Biochemist: What surface of the target does this nanobody cover?

Structural biologist: The target is a response regulatory domain-containing protein from Rhizobiaceae. The site spans helices and neighbouring loops, mixing charged side chains with hydrophobic ones. Every structure and binding effect here is computed, and none is measured.

Biochemist: The target sequence is MTATVHILLVDDDPAENVILSALMRKVTSYAITLHYVETVEAALDFIRAAGVRLDMILMDNRLQPQADFRETVPELRRNGYIGPVGVISSSISDAYFQKIDDYGVDFRIDKAELDPTAIEFILREYVKHDISAGE

The starting nanobody is QVQLVESGGGLVQAGGSLRLSCAASGFIISLYATAWYRQAPGKQRELVAAIRRNGYKSYADFVKGRFTISRGNAKNTVYLQMNSLSVEDTAVYYCATASSKYGYNNFDYWGQGTQVTVSS

Folding the sequences together gives this model.
Amino acid sequence: MTATVHILLVDDDPAENVILSALMRKVTSYAITLHYVETVEAALDFIRAAGVRLDMILMDNRLQPQADFRETVPELRRNGYIGPVGVISSSISDAYFQKIDDYGVDFRIDKAELDPTAIEFILREYVKHDISAGE
Amino acid sequence: QVQLVESGGGLVQAGGSLRLSCAASGFIISLYATAWYRQAPGKQRELVAAIRRNGYKSYADFVKGRFTISRGNAKNTVYLQMNSLSVEDTAVYYCATASSKYGYNNFDYWGQGTQVTVSS
Repeated sequence: MTATVHILLVDDDPAENVILSALMRKVTSYAITLHYVETVEAALDFIRAAGVRLDMILMDNRLQPQADFRETVPELRRNGYIGPVGVISSSISDAYFQKIDDYGVDFRIDKAELDPTAIEFILREYVKHDISAGE
Repeated sequence: QVQLVESGGGLVQAGGSLRLSCAASGFIISLYATAWYRQAPGKQRELVAAIRRNGYKSYADFVKGRFTISRGNAKNTVYLQMNSLSVEDTAVYYCATASSKYGYNNFDYWGQGTQVTVSS
């Protein structure tokens, strides 16, 4: 049976949800449910909802009115989100991505490199494994 | 089998300190996200601190710099150092870990809890 995975995209551009949804439908190893919000505040509301399971958050590098992931990701962590967070960017300086661990980020990916193969690799690496199997 | 055991709780005067330990067996605790939660009588359980696989630490706002989460990989243990304790910190403290290396919003494995009581 294909594993079911819940992902939340946080991006203030609705076109990015359309693009990512299409890419995720091409991934066959997982049954992906993609949720979408435009702001950190809405993401926090999603996380707080009773009965919600969430396997991963994909955060756009920059969100209005917030500056970038160095503010948005710590906000998620302070509010109880302990799952994987990836930062998606379109073009960025290497300098400020050198210390993503300091902000609670698990990985980063360039939008130009995001394809179904990359999504499958990310899910295999970061999505739940049976703890009793002893990786 | 997976097991978490808390220790280090007890009675302490306000302003004092305690160090809680969460010893893990059946898995390597440093490979997973681990959190401390607390629950006072009549209140909902609330996050206190978390440490992720990569070492990133997070704290609830009420901690205000008084607590530090850490881990001792050689002892397969996660710690909570609690300083400047006040009566509002009185609660049962629970250690929890996720079933995945990076965790969910839910933790799947919980210890039995250790009582912390702060007297004025």

Numbering runs sequentially along each chain, with no antibody scheme. What do Ser99→Asp and Phe107→Met in CDR3 do?

Structural biologist: Together they are predicted to be beneficial, and this mutant becomes the reference, the design that new swaps build on. The start has no reliable placement on the target. Now Met107 rests against target Ile82, while Asp99 lies along target Lys128, Asp130 and Ile131 and hydrogen-bonds to the backbone of His129 and Ile131. Those bonds may outweigh repulsion from Asp130, though neither swap can take the credit alone.

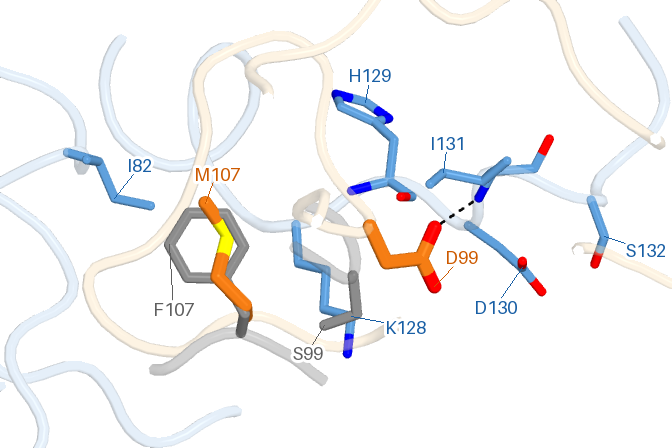
Ser99→Asp and Phe107→Met, with old side chains gray, new ones orange, and target Ile82 and Lys128 to Ser132 blue. In every panel, a dashed line is a polar contact in that particular model; the description keeps to bonds found in a majority of the models.

Biochemist: And Ser58→Val, in CDR2?

Structural biologist: That mutant is predicted to bind more weakly. Ser58 sits against target Arg77, and with valine the nanobody has no dependable docking position. A larger, nonpolar side chain may fit poorly there.

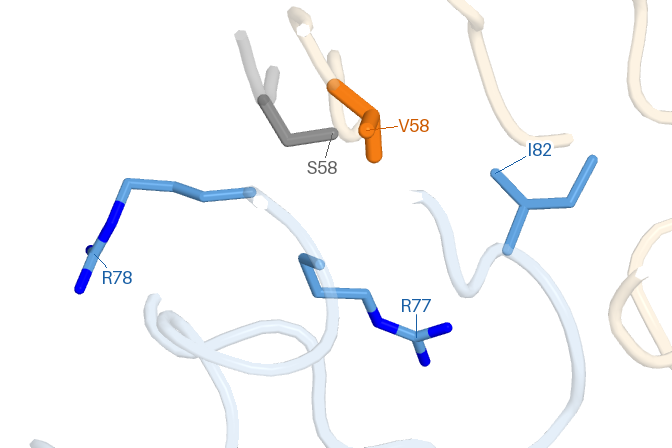
Ser58→Val with target Arg77, Arg78 and Ile82.

Biochemist: What about Gly103→Tyr with Tyr104→Pro, in CDR3?

Structural biologist: The pair is predicted to be deleterious. Gly103 grazes target Ile82, Gly83 and Pro84, while Tyr104 leans on target Lys128 and bonds to its backbone. The mutant cannot be placed with confidence. Losing glycine and adding proline both restrict the backbone, which could distort the loop.

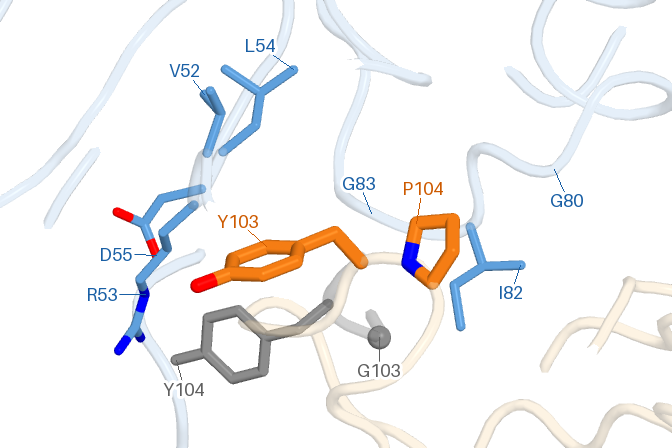
Gly103→Tyr and Tyr104→Pro laid onto the reference pose, with target Val52 to Asp55, Ile82 and Gly83.

Biochemist: How does Tyr56→Trp in CDR2 fare alongside Asp99→Tyr?

Structural biologist: Weaker binding is predicted. Tyr56 nestles among target Arg77, Asp102, Tyr103 and Gly104, and Asp99 holds the target backbone around Ile131. Added bulk might crowd either spot, but the mutant's position is too uncertain to tell.

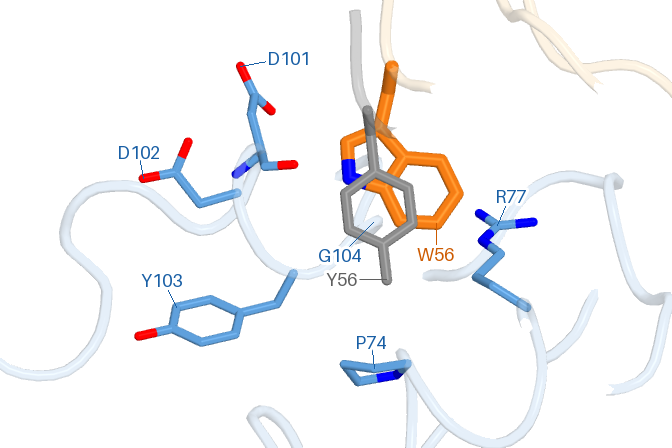
Tyr56→Trp with target Pro74, Arg77 and Asp101 to Gly104.

Biochemist: And Ser58→Glu with Tyr59→Asp, both in CDR2?

Structural biologist: They are predicted to be strongly deleterious. In the reference, Ser58 meets target Arg77 and Tyr59 brushes target Arg78. Acids look like natural partners for these arginines, yet no convincing complex emerges. Opposite charge nearby is apparently not enough.

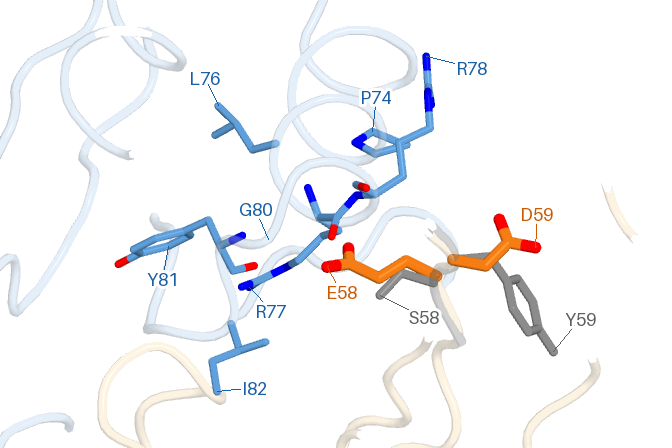
Ser58→Glu and Tyr59→Asp laid onto the reference pose, with target Arg77, Arg78 and Ile82.

Biochemist: What happens with Tyr32→Gln in CDR1 and Asp108→Asn in CDR3?

Structural biologist: This mutant is predicted to bind more weakly, and its placement is unclear. It gives up the ring lying on target Ile131 and the charge that forms a salt bridge with target Lys128. Either loss could matter.

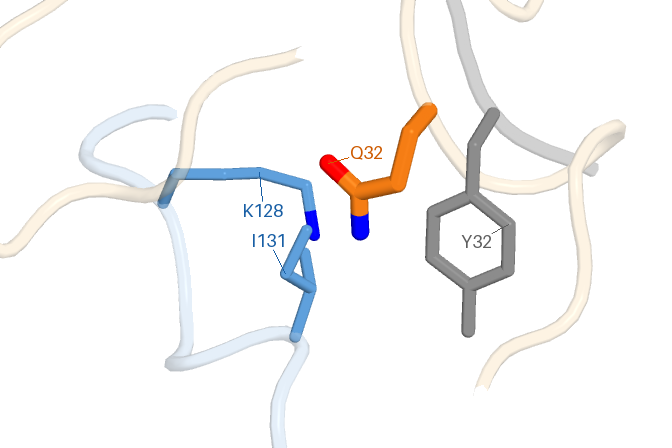
Tyr32→Gln with target Lys128 and Ile131.

Biochemist: How about Ser58→Thr?

Structural biologist: The swap is predicted to be deleterious, again with no well-defined complex. Threonine keeps the hydroxyl but adds a methyl group. Since valine and glutamate are also larger than serine, I suspect space beside target Arg77 is limited.

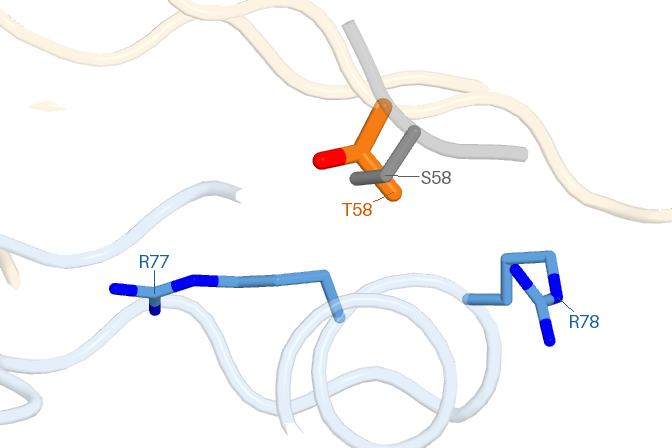
Ser58→Thr with target Arg77 and Arg78.

Biochemist: What do Lys101→Arg and Tyr104→Gly do in CDR3?

Structural biologist: The mutant is predicted to bind more tightly and becomes the reference. Neither residue at 101 makes a lasting contact. Position 104 trades tyrosine's hold on target Lys128 for glancing contact with Leu54, Ile82 and Gly83, and binder Tyr102 now settles on target Pro84. Glycine may let the loop rearrange, although its effect isn't isolated.

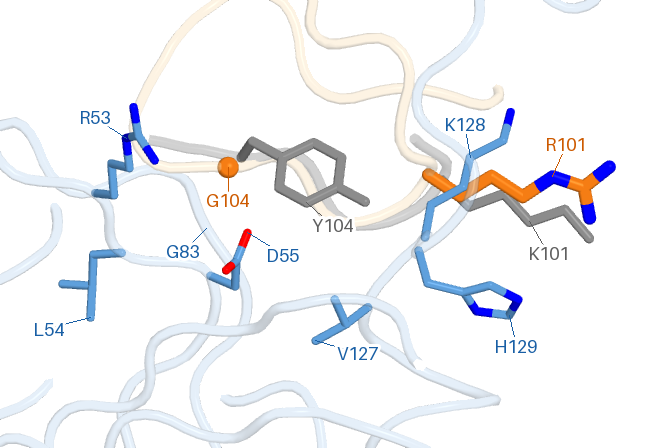
Lys101→Arg and Tyr104→Gly with target Leu54, Gly83 and Val127 to His129.

Biochemist: And Thr34→Met, in CDR1?

Structural biologist: It is predicted to be beneficial and joins the reference. Neither side chain consistently touches the target, so direct contact doesn't explain the gain. Elsewhere, binder Val2 reaches target Ile131 and binder Leu47 reaches target Ile82, suggesting an indirect shift in fit.

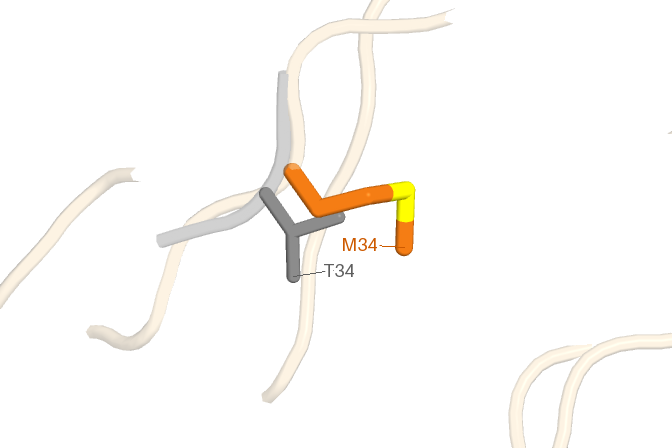
Thr34→Met, with no target residue close enough to draw.

Biochemist: What about Asp99→Ser with Gly104→Tyr?

Structural biologist: Restoring these starting residues is predicted to be deleterious. Asp99 presses on target His129 and Ile131 and bonds to the latter's backbone, whereas serine only skims that stretch. Tyr104 gains hydrogen bonds to target Arg53 and Asp55, but binder Asn105 and Asn106 lose theirs to the backbone of target Leu54 and Val52. The new bonds seem not to repay the losses.

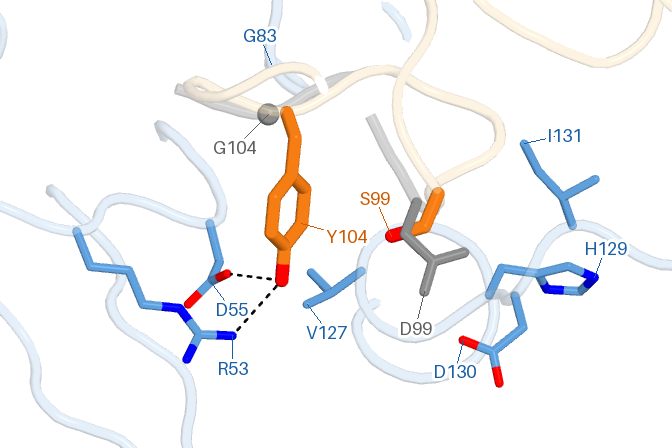
Asp99→Ser and Gly104→Tyr with target Arg53, Asp55 and His129 to Ile131.

Biochemist: How do Tyr32→Ala and Tyr59→Met fare?

Structural biologist: Predicted binding weakens. Methionine brushes target Arg78 much as tyrosine does, but alanine no longer reaches target Ile131. Binder Asp99 also stops packing against Ile131, and binder Asn106 loses its bond to target Val52. The missing ring at 32 is a plausible cause, though the swaps come together.

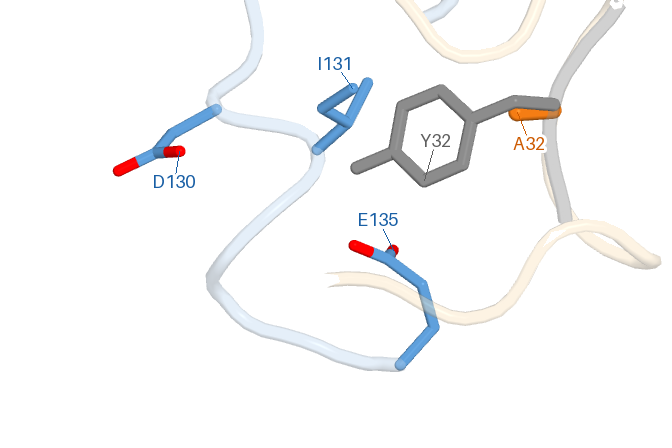
Tyr32→Ala with target Asp130, Ile131 and Glu135.

Biochemist: And Asp99→Ser with Asn106→Gln, in CDR3?

Structural biologist: That combination is predicted to be deleterious. Ser99 has a backbone bond to target Ile131 but lacks aspartate's packing. Gln106 lies against target Arg53 instead of bonding to Val52. Binder Gly104 and Asn105 gain contacts, while binder Leu47 and Tyr102 part from target Ile82 and Asp106, respectively, so no single cause stands out.

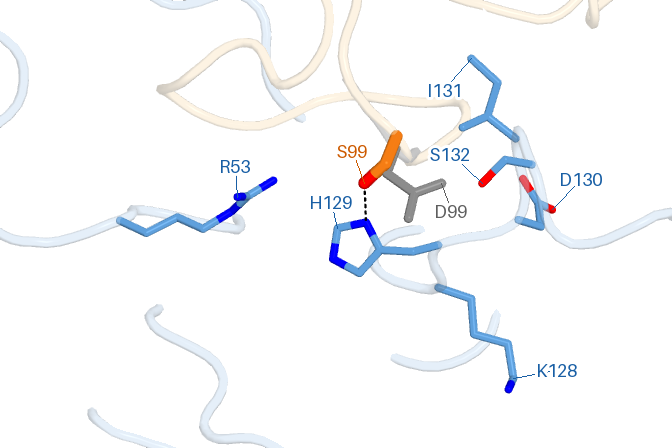
Asp99→Ser with target Arg53 and Lys128 to Ser132.

Biochemist: What does Tyr32→Phe do alone?

Structural biologist: The mutant is predicted to bind more weakly. The ring still meets target Ile131, yet binder Leu47 loses target Ile82 and binder Asn106 loses its bond to target Val52. The hydroxyl seems to matter, although the local contacts don't show why.

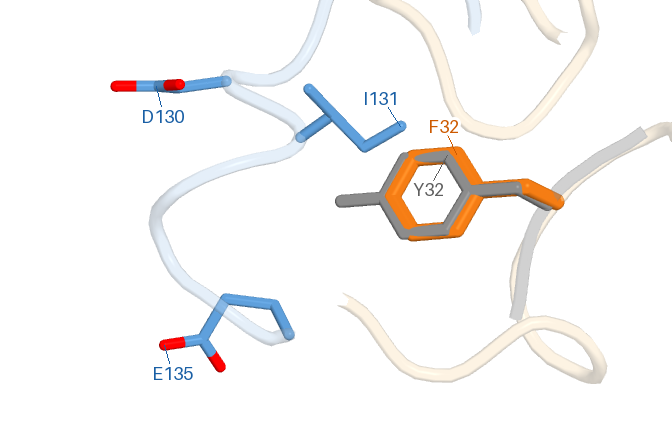
Tyr32→Phe with target Asp130, Ile131 and Glu135.

Biochemist: And Tyr102→His, in CDR3?

Structural biologist: It is predicted to be deleterious. Tyrosine spans target Pro84, Asp106 and Tyr126, while histidine keeps only Pro84 and Tyr126. The bond from binder Asn106 to target Val52 also goes. The smaller ring probably fills this patch less well.

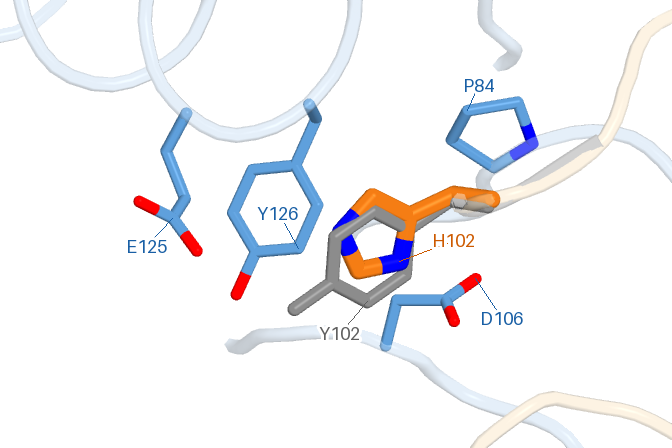
Tyr102→His with target Pro84, Asp106, Glu125 and Tyr126.

Biochemist: What about Ser100→Asn, in CDR3?

Structural biologist: Tighter binding is predicted, and the swap is kept. Serine hydrogen-bonds to the backbone of target Lys128, whereas the longer asparagine reaches that of Tyr126. The loop appears to resettle: Asp99 meets target Ser132, and Arg101 and Gly104 gain backbone bonds with target Asp130 and Ile82, respectively. That seems to outweigh binder Val2 leaving target Ile131 and binder Asn105 losing its backbone bond with target Leu54.

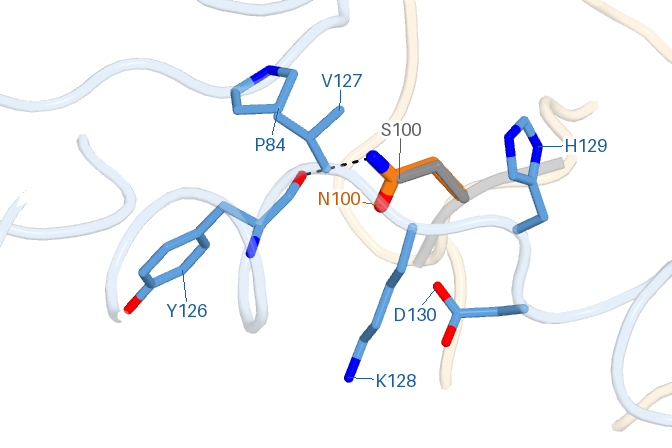
Ser100→Asn with target Pro84 and Tyr126 to Asp130.

Biochemist: Which design is best overall?

Structural biologist: This one, carrying Thr34→Met, Ser99→Asp, Ser100→Asn, Lys101→Arg, Tyr104→Gly and Phe107→Met. It is predicted to bind far more tightly than the start, with a confidently modelled interface. Its sequence is QVQLVESGGGLVQAGGSLRLSCAASGFIISLYAMAWYRQAPGKQRELVAAIRRNGYKSYADFVKGRFTISRGNAKNTVYLQMNSLSVEDTAVYYCATADNRYGGNNMDYWGQGTQVTVSS

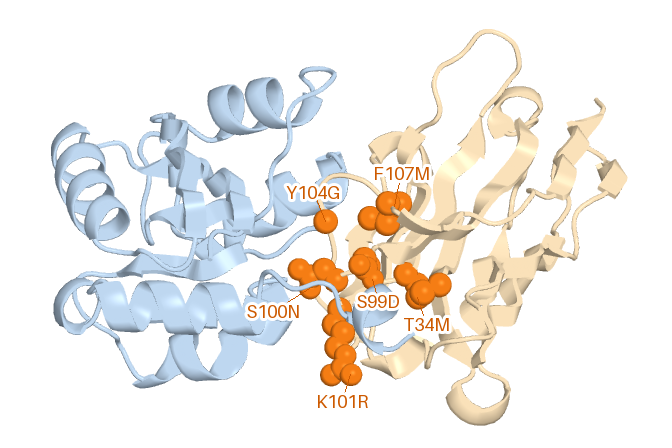
The whole final complex, with the target pale blue, the binder pale orange and side chains that differ from the start as orange spheres.

Biochemist: So what does this target want from a binder?

Structural biologist: The predictions favor a CDR3 that hydrogen-bonds along the target backbone between Tyr126 and Ser132, using Asp99 and Asn100, while Arg101 forms a salt bridge with target Asp130. They favor aromatic rings on the hydrophobic patches: binder Phe27, Tyr32 and Tyr109 around target Ile131, and binder Tyr102 on target Pro84 and Tyr126, where it also bonds to Glu125. Binder Gly104 and Met107 engage target Ile82, and Met34 appears to help indirectly.

Across the site, binder Tyr56 and a small Ser58 lie against target Arg77, while binder Arg52 and Asp61 pair with target Asp106 and Arg78. The predictions disfavor enlarging binder Ser58 and replacing Tyr32 or Tyr102, even with the similar rings tried. On evidence from paired swaps only, they also disfavor losing Asp99, placing acids at 58 and 59, or putting bulky or rigid residues at 103 and 104.